The surface this binder covers on the Hymenobacter exo-alpha-sialidase has two sides. One is a strand and its neighbouring loops, with exposed phenylalanines and backbone groups free to form hydrogen bonds. The other is a stretch of short helical turns, rich in tyrosine and dotted with charges.

The target sequence is: MKPTYLLLMTGLVAASCQKQAAVEPAEVPDPNWVKLEISTEFSSDAAYSVAGDLDRTLLVATKQKVYASSDQGKTWRESHDFNGPVPGLLQRHDTVFALTFTQTNALGQTVASFADIYTADFGTTWHYTAENYAYDEYRTMSRPIGLVTTAATTTYRIRENSKPMPNSTSRLNTASDLLRLAGAVQKELGLPARHYLNNLHLDAQNRLYVAASGLRFDATTGEAIPPEKGKKQPAILYVSRQPHP

The starting design, a minibinder of 94 residues, is: NIEAFLSEFDLEDLMEEFLEKLFEGTDLLPTPRSARLELKMFHRFVIKEKFPDFSPEQVNFYVEVLMLQFKDTFEDSVKEYVKEKGLEKRLLPD

Predicted complex (target, then binder):
């Protein structure tokens, strides 16, 4: 048991009552979300796409590589170097296709596409899709980015936010919102912190996975929070503790 | 042997087959960049079909050989096909 709640920040010299003050360890567990961190060679990274299952093997794309975990995100091994982020991982049973490009489909949705390689052993080995699949079969493989739908037709969607840059027509991306749409009802879901969100995934138990940038935003001002000196901003994956049917 | 390899293909027919597939049977909207990436995938498939005993390294090498044959003409071929078939709205800008 790693009781992060039991670990206080260093430098506090206080009676036992002050150990329960607002200066609690930053890793107090959220009642709704598990936070997984993927440390990479970069001081700042992000999760871009997810496949698999927390209880078995997870595959997570980061800035340059896909990583795998078989121990609920406690440790990560390098699975494949894609020399860039992978916008989508498409799972069909035990096969995962890497979708390495972004396109628009006829419905105007942003999708991940370009299924040139796959793994059938959860990231231990990767193969060209043409070795075992007909071109007409794999050339149409795609997956919406930031949009997943359950069998019960509930939809989870990322809503991007931005603000104007001073003296420019350009806009600056800010923290994203996570939305649940069920029938005519739209509801915003809260995460433990404000992040730019890249993608969503549902596993077979309807756990919801949220791929996030390690950069955080202040909930009050909406401004990006600079990293503390000497601290990394790892890729972040949030996993719901409960099914999201 | 690059010359022997290339002799197994009619490059005009290969490009025509690719362009027909690029715009058919999919709801994905190509851009010039995505189309070039898809051409690479198409070449990998046709090489594997024609030379099933090639190693992955050999396939990768000959994919690049074919890509070089179309390097300077590919975008014009796409534009001509799009104009001929009336598909201008199906090709998005990069």
């Amino acid at each position: 048991m790693k009781p992060t709640y039991l670990l206080l920040m260093t430098g506090l010299v206080a009676a036992s009552c002050q150990k329960q003050a607002a200066v609690e360890p930053a890793e107090v567990p959220d009642p709704n979300w598990v936070k997984l961190e993927i440390s990479t060679e970069f001081s700042s990274d992000a999760a871009y796409s997810v496949a698999g299952d927390l209880d078995r093997t997870l595959l997570v794309a980061t800035k340059q590589k896909v990583y795998a975990s078989s121990d609920q995100g406690k440790t990560w091994r390098e699975s494949h170097d894609f020399n860039g982020p992978v916008p989508g991982l498409l799972q069909r049973h035990d096969t995962v296709f890497a979708l390495t490009f972004t396109q628009t489909n006829a419905l105007g949705q942003t999708v991940a596409s370009f299924a040139d390689i796959y793994t059938a052993d959860f990231g231990t080995t990767w193969h060209y899709t043409a070795e075992n699949y007909a071109y007409d079969e794999y050339r149409t493989m795609s997956r919406p980015i930031g949009l997943v739908t359950t069998a019960a037709t509930t939809t989870y969607r990322i809503r991007e936010n931005s603000k104007p840059m001073p003296n420019s027509t350009s806009r600056l991306n800010t923290a994203s919102d996570l939305l649940r749409l069920a029938g005519a009802v739209q509801k915003e879901l809260g995460l433990p912190a404000r992040h730019y969100l890249n993608n969503l995934h549902l596993d077979a138990q309807n756990r919801l996975y949220v791929a996030a940038s390690g950069l955080r935003f202040d909930a009050t001002t909406g401004e990006a929070i600079p990293p503390e000196k000497g601290k990394k901003q790892p890729a972040i994956l949030y996993v719901s503790r409960q099914p999201h049917p | 042997n690059i010359e022997a390899f290339l002799s197994e293909f009619d490059l005009e027919d290969l490009m025509e087959e690719f362009l027909e597939k690029l715009f058919e049977g999919t709801d994905l909207l190509p851009t010039p960049r995505s189309a070039r990436l898809e051409l690479k995938m198409f070449h990998r498939f046709v090489i594997k079909e024609k030379f099933p005993d090639f190693s992955p390294e050999q396939v990768n090498f000959y994919v690049e050989v074919l890509m070089l044959q179309f390097k300077d003409t590919f975008e014009d071929s796409v534009k001509e096909y799009v104009k001929e078939k009336g598909l201008e709205k199906r090709l998005l800008p990069d």

Every structure and outcome here is a computer prediction of binding, and none has been measured. All residues mentioned with numbers above 100 belong to the target, and the rest to the binder.

At the start, the binder's third helix lies across the site, with Arg33, Ser34 and Leu37 against the target's Phe101, Leu37 and Met41 against Phe114, and Glu38, Phe42 and Phe45 around Tyr135. The preceding loop pairs its backbone with the target's Thr104 and Ala106. From the second helix Lys21 reaches Asp136, and from the fourth Asn60 reaches Tyr128. Each variant is made from the working design, meaning the best so far, and compared with it.

As a variant of the starting design, Thr26Phe is predicted to be a far weaker binder. Thr26 sits in the binder's loop and only grazes the target's Arg139 and Thr140. With phenylalanine there, the binder cannot be placed on the target with confidence. A lightly contacting residue does not necessarily have room to grow, and this loop may need a small or polar one.

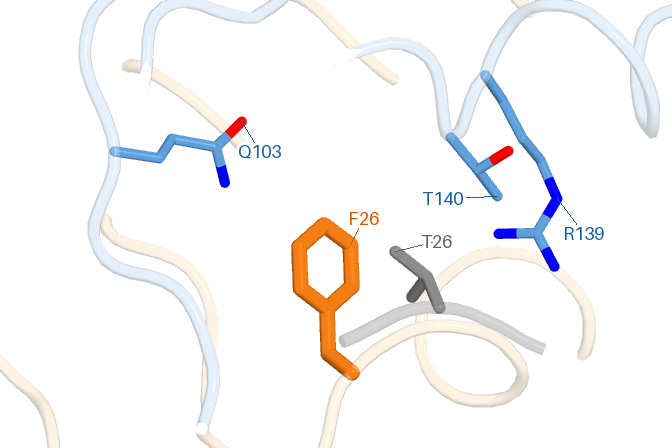
Thr26Phe laid onto the earlier pose, with the old side chain gray, the new one orange, and the target's Gln103, Arg139 and Thr140 blue. Throughout, dashed lines are the polar contacts of just the one model drawn; only those that persist from model to model count as bonds in the text.

Against the target, the Leu37Ile variant is predicted to perform better than the working design. Isoleucine rests on Phe101 and Phe114 just as leucine does, but it branches closer to the backbone and may seat the third helix a little differently. Elsewhere, the binder's Lys48 gains a hydrogen bond to the Ala130 backbone and Leu92 meets Thr104, while Glu38 loses its hydrogen bond to Tyr135, Arg44 leaves Tyr128 and Phe45 leaves Ala134. The mutation is carried forward.

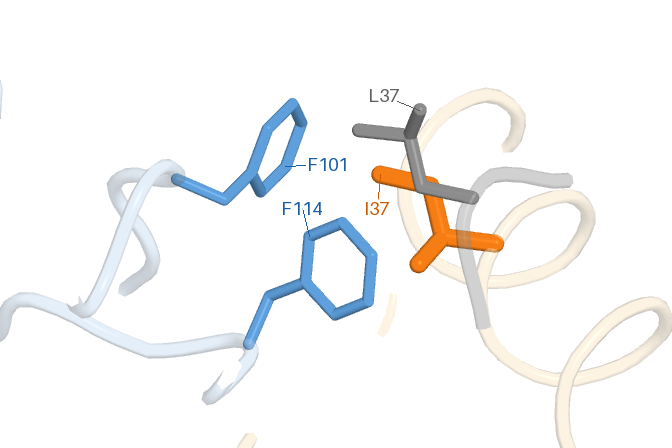
Leu37Ile beside the target's Phe101 and Phe114.

It seems from the modelling that the Met41Glu variant binds far less strongly than the working design. Met41, one helical turn past Ile37, lies among the target's Phe114, Tyr135, Tyr138 and Arg139, and the variant has no reliable placement. Despite the nearby arginine, this pocket is mostly aromatic, and burying a carboxylate in it is probably costly.

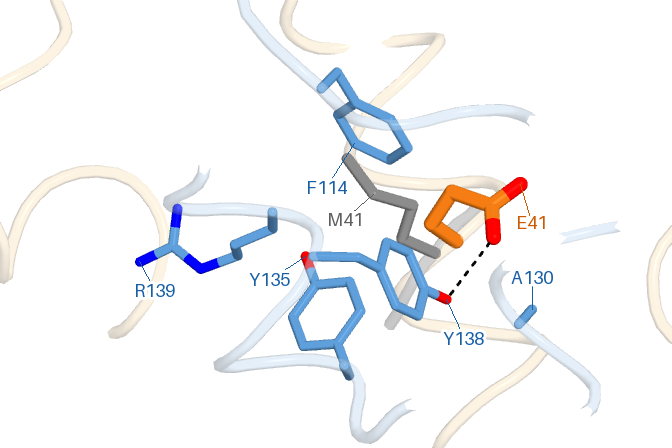
Met41Glu among the target's Phe114, Tyr135, Tyr138 and Arg139.

The computed effect of Leu28Asn is to destabilize the complex greatly. Leu28, in the binder's loop, leans on the target's Gln103, and with asparagine the docking becomes uncertain. An amide could in principle pair with glutamine, but the leucine's nonpolar surface appears to be worth more.

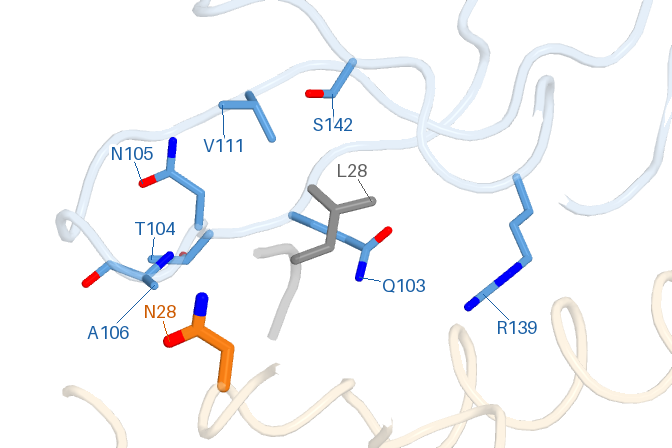
Leu28Asn overlaid on the earlier pose, near the target's Gln103, Asn105 and Val111.

Lys21Arg is expected to make a much weaker binder than the working design. The lysine lies along the target's Tyr135, forms a salt bridge with Asp136 and has a backbone hydrogen bond with Arg139. Arginine holds no lasting contact, and the binder shifts on the target. Since the charge is the same, the lysine's length or compact tip may be what fits.

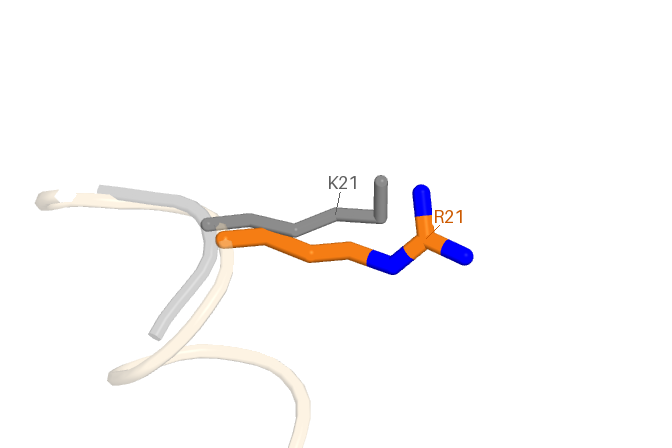
Lys21Arg, with the previous binder superposed on the variant's pose.

The Leu92Gln variant performs worse than the working design in the prediction. Leu92, in a loop near the binder's C terminus, rests against the target's Thr104, whereas glutamine finds no steady partner. The loss of a small hydrophobic contact is the likely cost.

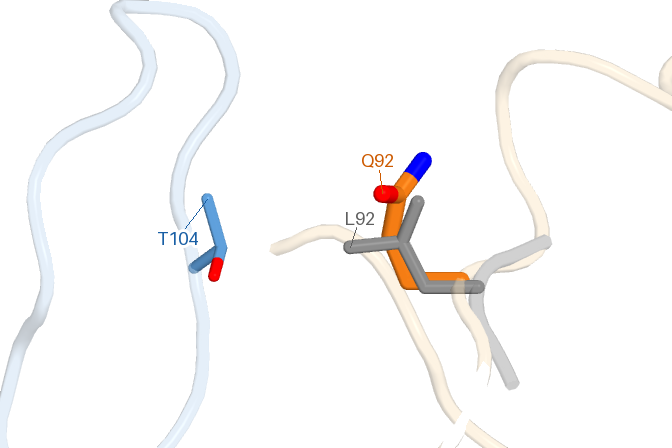
Leu92Gln and the target's Thr104.

The Leu92Phe variant appears, as modelled, to bind much less strongly than the working design. Where leucine touches Thr104, phenylalanine leaves no trustworthy complex to inspect. Taken with the glutamine result, this suggests that shape matters here as well as hydrophobicity.

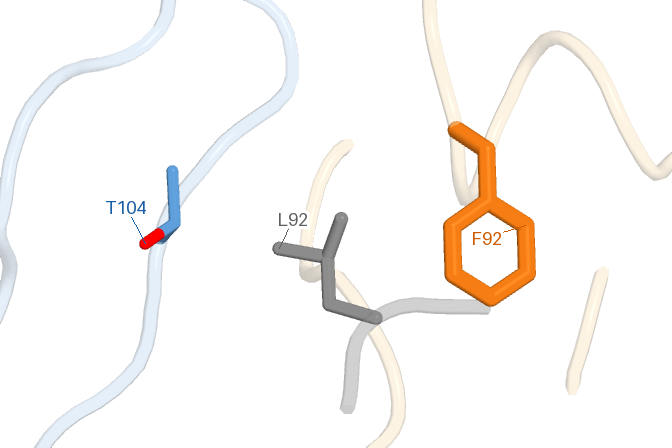
Leu92Phe set onto the earlier pose beside the target's Thr104.

Glu38Arg is predicted to destabilize the complex severely. In the working design, Glu38 on the third helix forms a salt bridge with the target's Arg139. Reversing its charge would bring two cations together, which plausibly explains why the variant has no well-defined position on the target.

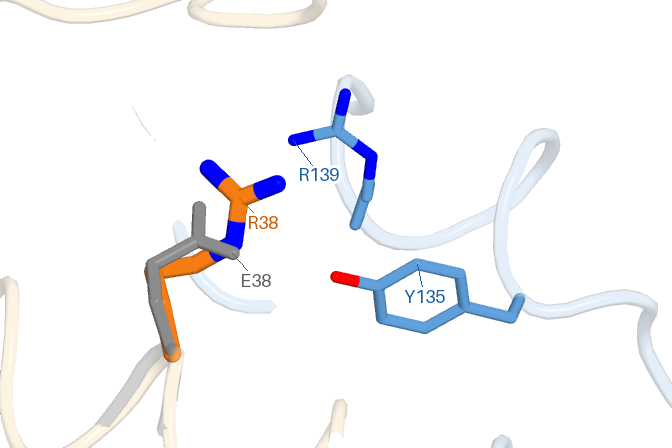
Glu38Arg superposed on the earlier pose, with the target's Tyr135 and Arg139.

As a variant of the working design, Leu28Ile is a far weaker binder by prediction. The leucine's contact with Gln103 gives way to an uncertain docking, even though this same exchange helps at position 37. With asparagine and isoleucine both faring badly, the loop seems to need leucine's particular shape, and branching next to the backbone may distort it.

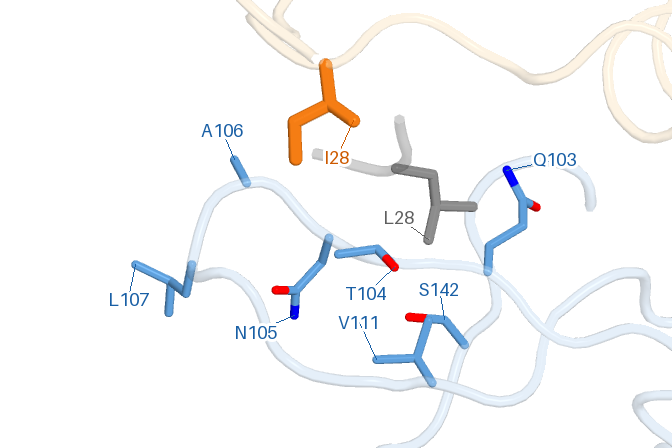
Leu28Ile laid onto the earlier pose, near the target's Gln103 to Leu107 and Val111.

Against the target, the Arg44Gln variant is computed to perform far worse than the working design. Arg44, on the third helix, lies against the target's Ala130, which the shorter glutamine only brushes. Glu38 recovers its hydrogen bond to Tyr135, but that does not compensate. Arginine's reach or charge may matter, since it pairs with Asp116 in the starting design, though the contact changes alone hardly explain so large a drop.

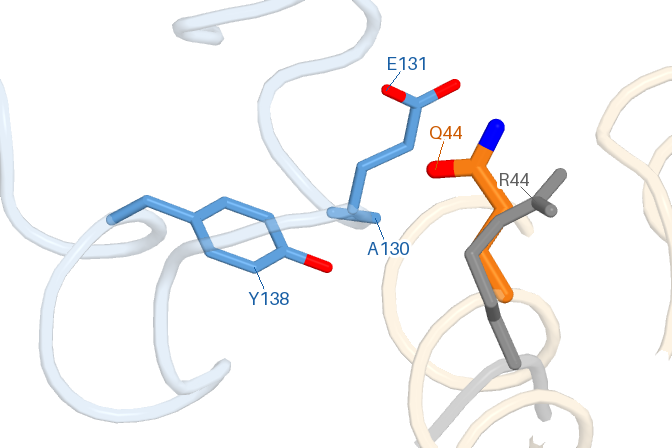
Arg44Gln with the target's Ala130, Glu131 and Tyr138.

The prediction suggests that Thr26Trp binds far more weakly than the working design. Threonine's glancing approach to Arg139 and Thr140 is again replaced by a complex that cannot be modelled with confidence. Two aromatic residues now behave alike, which supports the idea that this loop position has little tolerance for bulk.

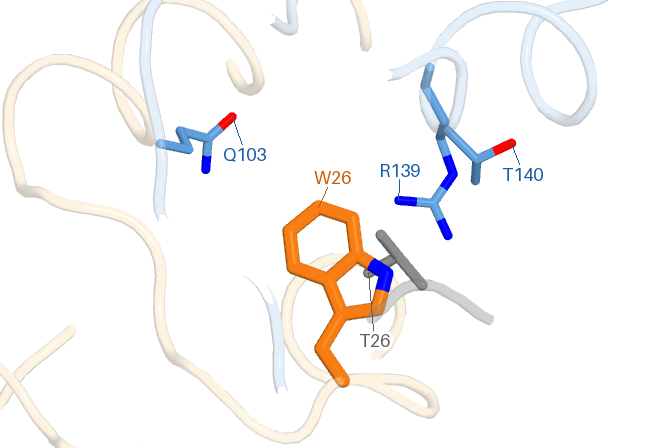
Thr26Trp overlaid on the earlier pose, with the target's Gln103, Arg139 and Thr140.

The modelled outcome of Leu29Ser is a much less stable complex. In the binder's loop, Leu29 makes backbone hydrogen bonds with Gln103 and Thr104 and covers Thr104, Asn105 and Ala106. Serine keeps only the backbone pairing with Thr104. Leu28 picks up Asn105, and Ser34 and Glu38 pick up Phe114, but Lys48 loses its bond to Ala130 and Leu92 comes off Thr104. Serine is probably too small to cover this part of the target.

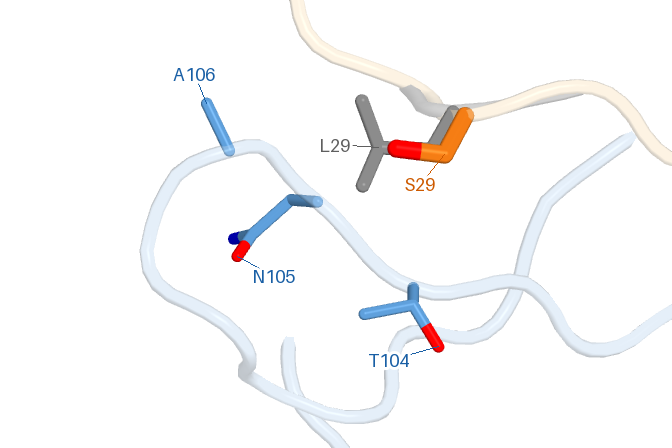
Leu29Ser against the target's Thr104, Asn105 and Ala106.

Pro30Asn is predicted to give a weaker binder than the working design. The loop proline scarcely reaches the target's Gln103, while asparagine hydrogen-bonds to it. Glu38 also gains contacts with Phe114 and Tyr135, and Arg44 with Tyr128. However, Ser34 loses its own hydrogen bond to Gln103, Leu29 leaves Ala106, and the bond from Lys48 to Ala130 goes. One partner for Gln103 has been traded for another, perhaps at the price of the proline's rigidity.

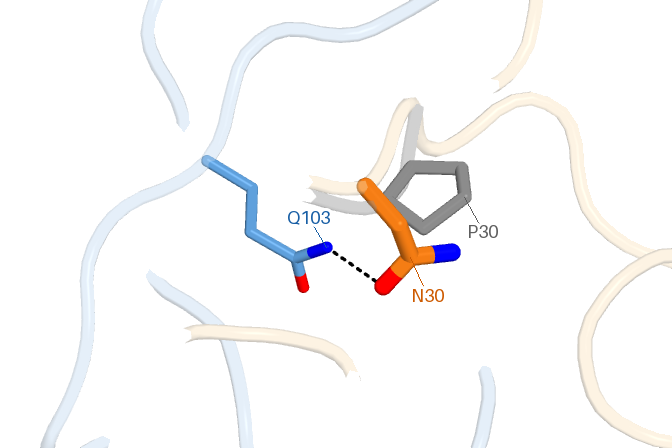
Pro30Asn next to the target's Gln103.

In the calculation, the Lys21Trp variant performs far worse than the working design. The lysine's contacts with Tyr135, Asp136 and Arg139 give way to no dependable pose. An indole might stack on a tyrosine, but it cannot supply the salt bridge and may well be too broad for the site.

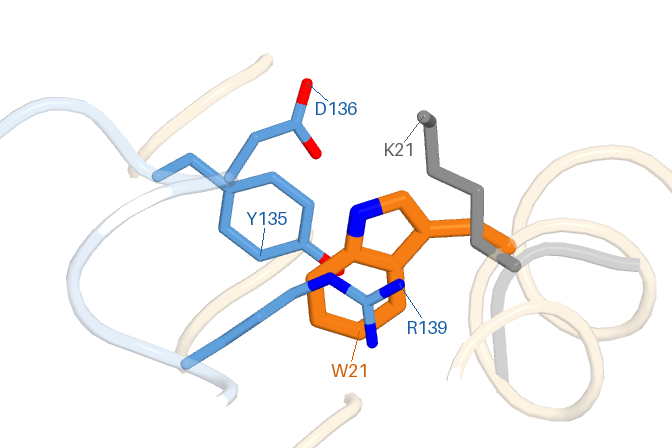
Lys21Trp set onto the earlier pose, with the target's Tyr135, Asp136 and Arg139.

It seems that the Lys21Ile variant, as computed, binds much less strongly than the working design. Isoleucine keeps the Tyr135 contact and the backbone hydrogen bond with Arg139, and even rests against that arginine, but the Asp136 salt bridge is gone. Ser34 and Glu38 gain Phe114 and Glu38 bonds to Tyr135, while Leu29 and Leu92 lose their packing against Thr104 and Lys48 its bond to Ala130. Together, the three replacements suggest that position 21 needs a positive charge delivered to Asp136 with lysine's geometry.

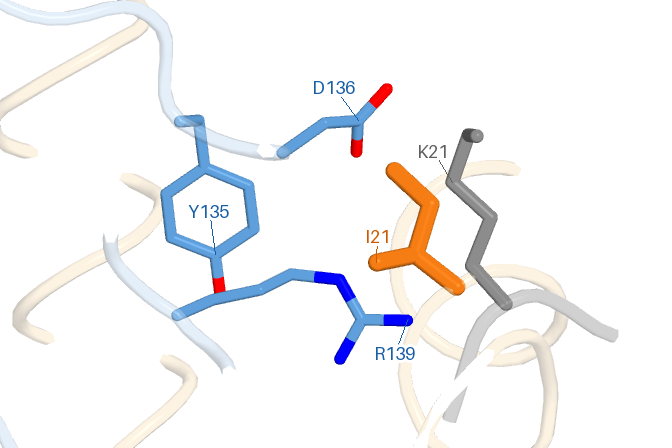
Lys21Ile beside the target's Tyr135, Asp136 and Arg139.

Leu29His is predicted to stabilize the complex. Histidine keeps the backbone pairing with Thr104 and the contact with Ala106, giving up the Gln103 hydrogen bond and the packing against Thr104 and Asn105. Its neighbour Leu28 now reaches Asn105 and Val111, and Glu38 bonds to Tyr135, although Lys48 loses its bond to the Ala130 backbone. Unlike serine, histidine still covers Ala106, and this, with the fuller seating of Leu28, may account for the difference. The mutation joins Leu37Ile in the working design.

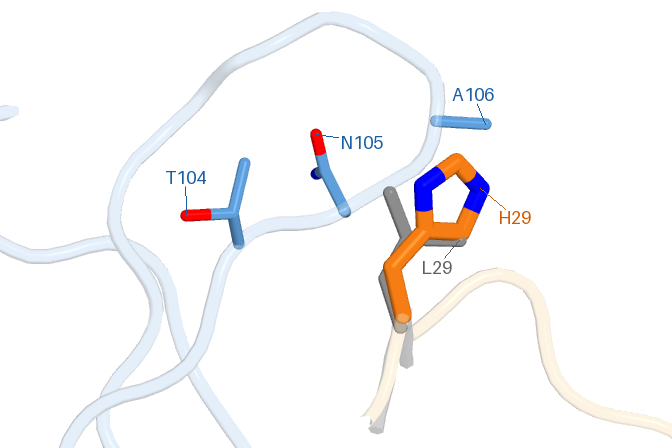
Leu29His against the target's Thr104, Asn105 and Ala106.

As a variant of this new working design, Leu92Arg is expected to be a far weaker binder. Arginine only skims Thr104, where leucine sits against it. His29 gains a backbone hydrogen bond with Gln103, but Leu28 leaves Val111 and Glu38 loses its bonds to Tyr135 and Tyr138. As with glutamine and phenylalanine, the likely reading is that a medium-sized aliphatic side chain best suits the threonine.

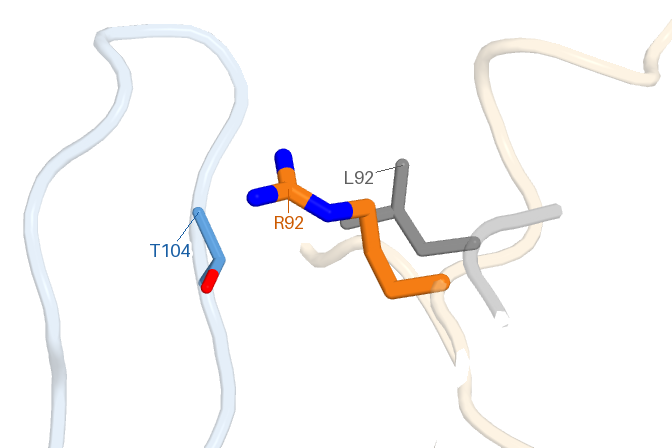
Leu92Arg and the target's Thr104.

The best design overall is therefore Leu29His/Leu37Ile, which has a confidently modelled interface and is predicted to bind far better than the starting design.

Its sequence is: NIEAFLSEFDLEDLMEEFLEKLFEGTDLHPTPRSARIELKMFHRFVIKEKFPDFSPEQVNFYVEVLMLQFKDTFEDSVKEYVKEKGLEKRLLPD

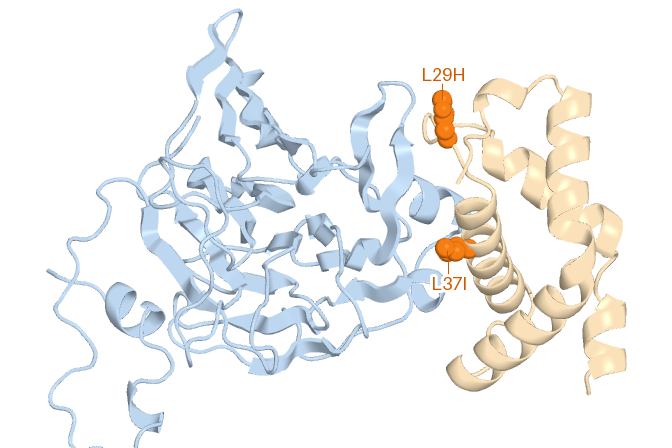
The whole final complex, with the target pale blue, the binder pale orange, and the Leu29His/Leu37Ile side chains as orange spheres.

The predictions favor a binder that lays a largely hydrophobic helix across this target's aromatic residues: Ile37 on Phe101 and Phe114, Met41 on Phe114 and Tyr138, and Phe42 and Phe45, neither of them varied here, on Tyr135. Around that core they favor specific polar side chains, namely lysine at 21 for Asp136, glutamate at 38 for Tyr135 and Tyr138 near the positive Arg139, and a long arginine at 44 over Tyr128 and Ala130. In the final model, Lys48 on Glu131 and Asn60 on Tyr128 complete that edge.

On the other side, they favor a loop whose backbone pairs with Thr104 and Ala106, with leucine at 28, a residue large enough to cover Ala106 at 29 (histidine is the best of those tried), proline at 30, and a supporting leucine at 92 against Thr104. They disfavor aromatic bulk at 21, 26 and 92, a carboxylate at 41, a reversed charge at 38, and polar replacements at 28 or 92. Even conservative exchanges need judging site by site, since isoleucine for leucine improves predicted binding in the helix at 37 and greatly weakens it in the loop at 28.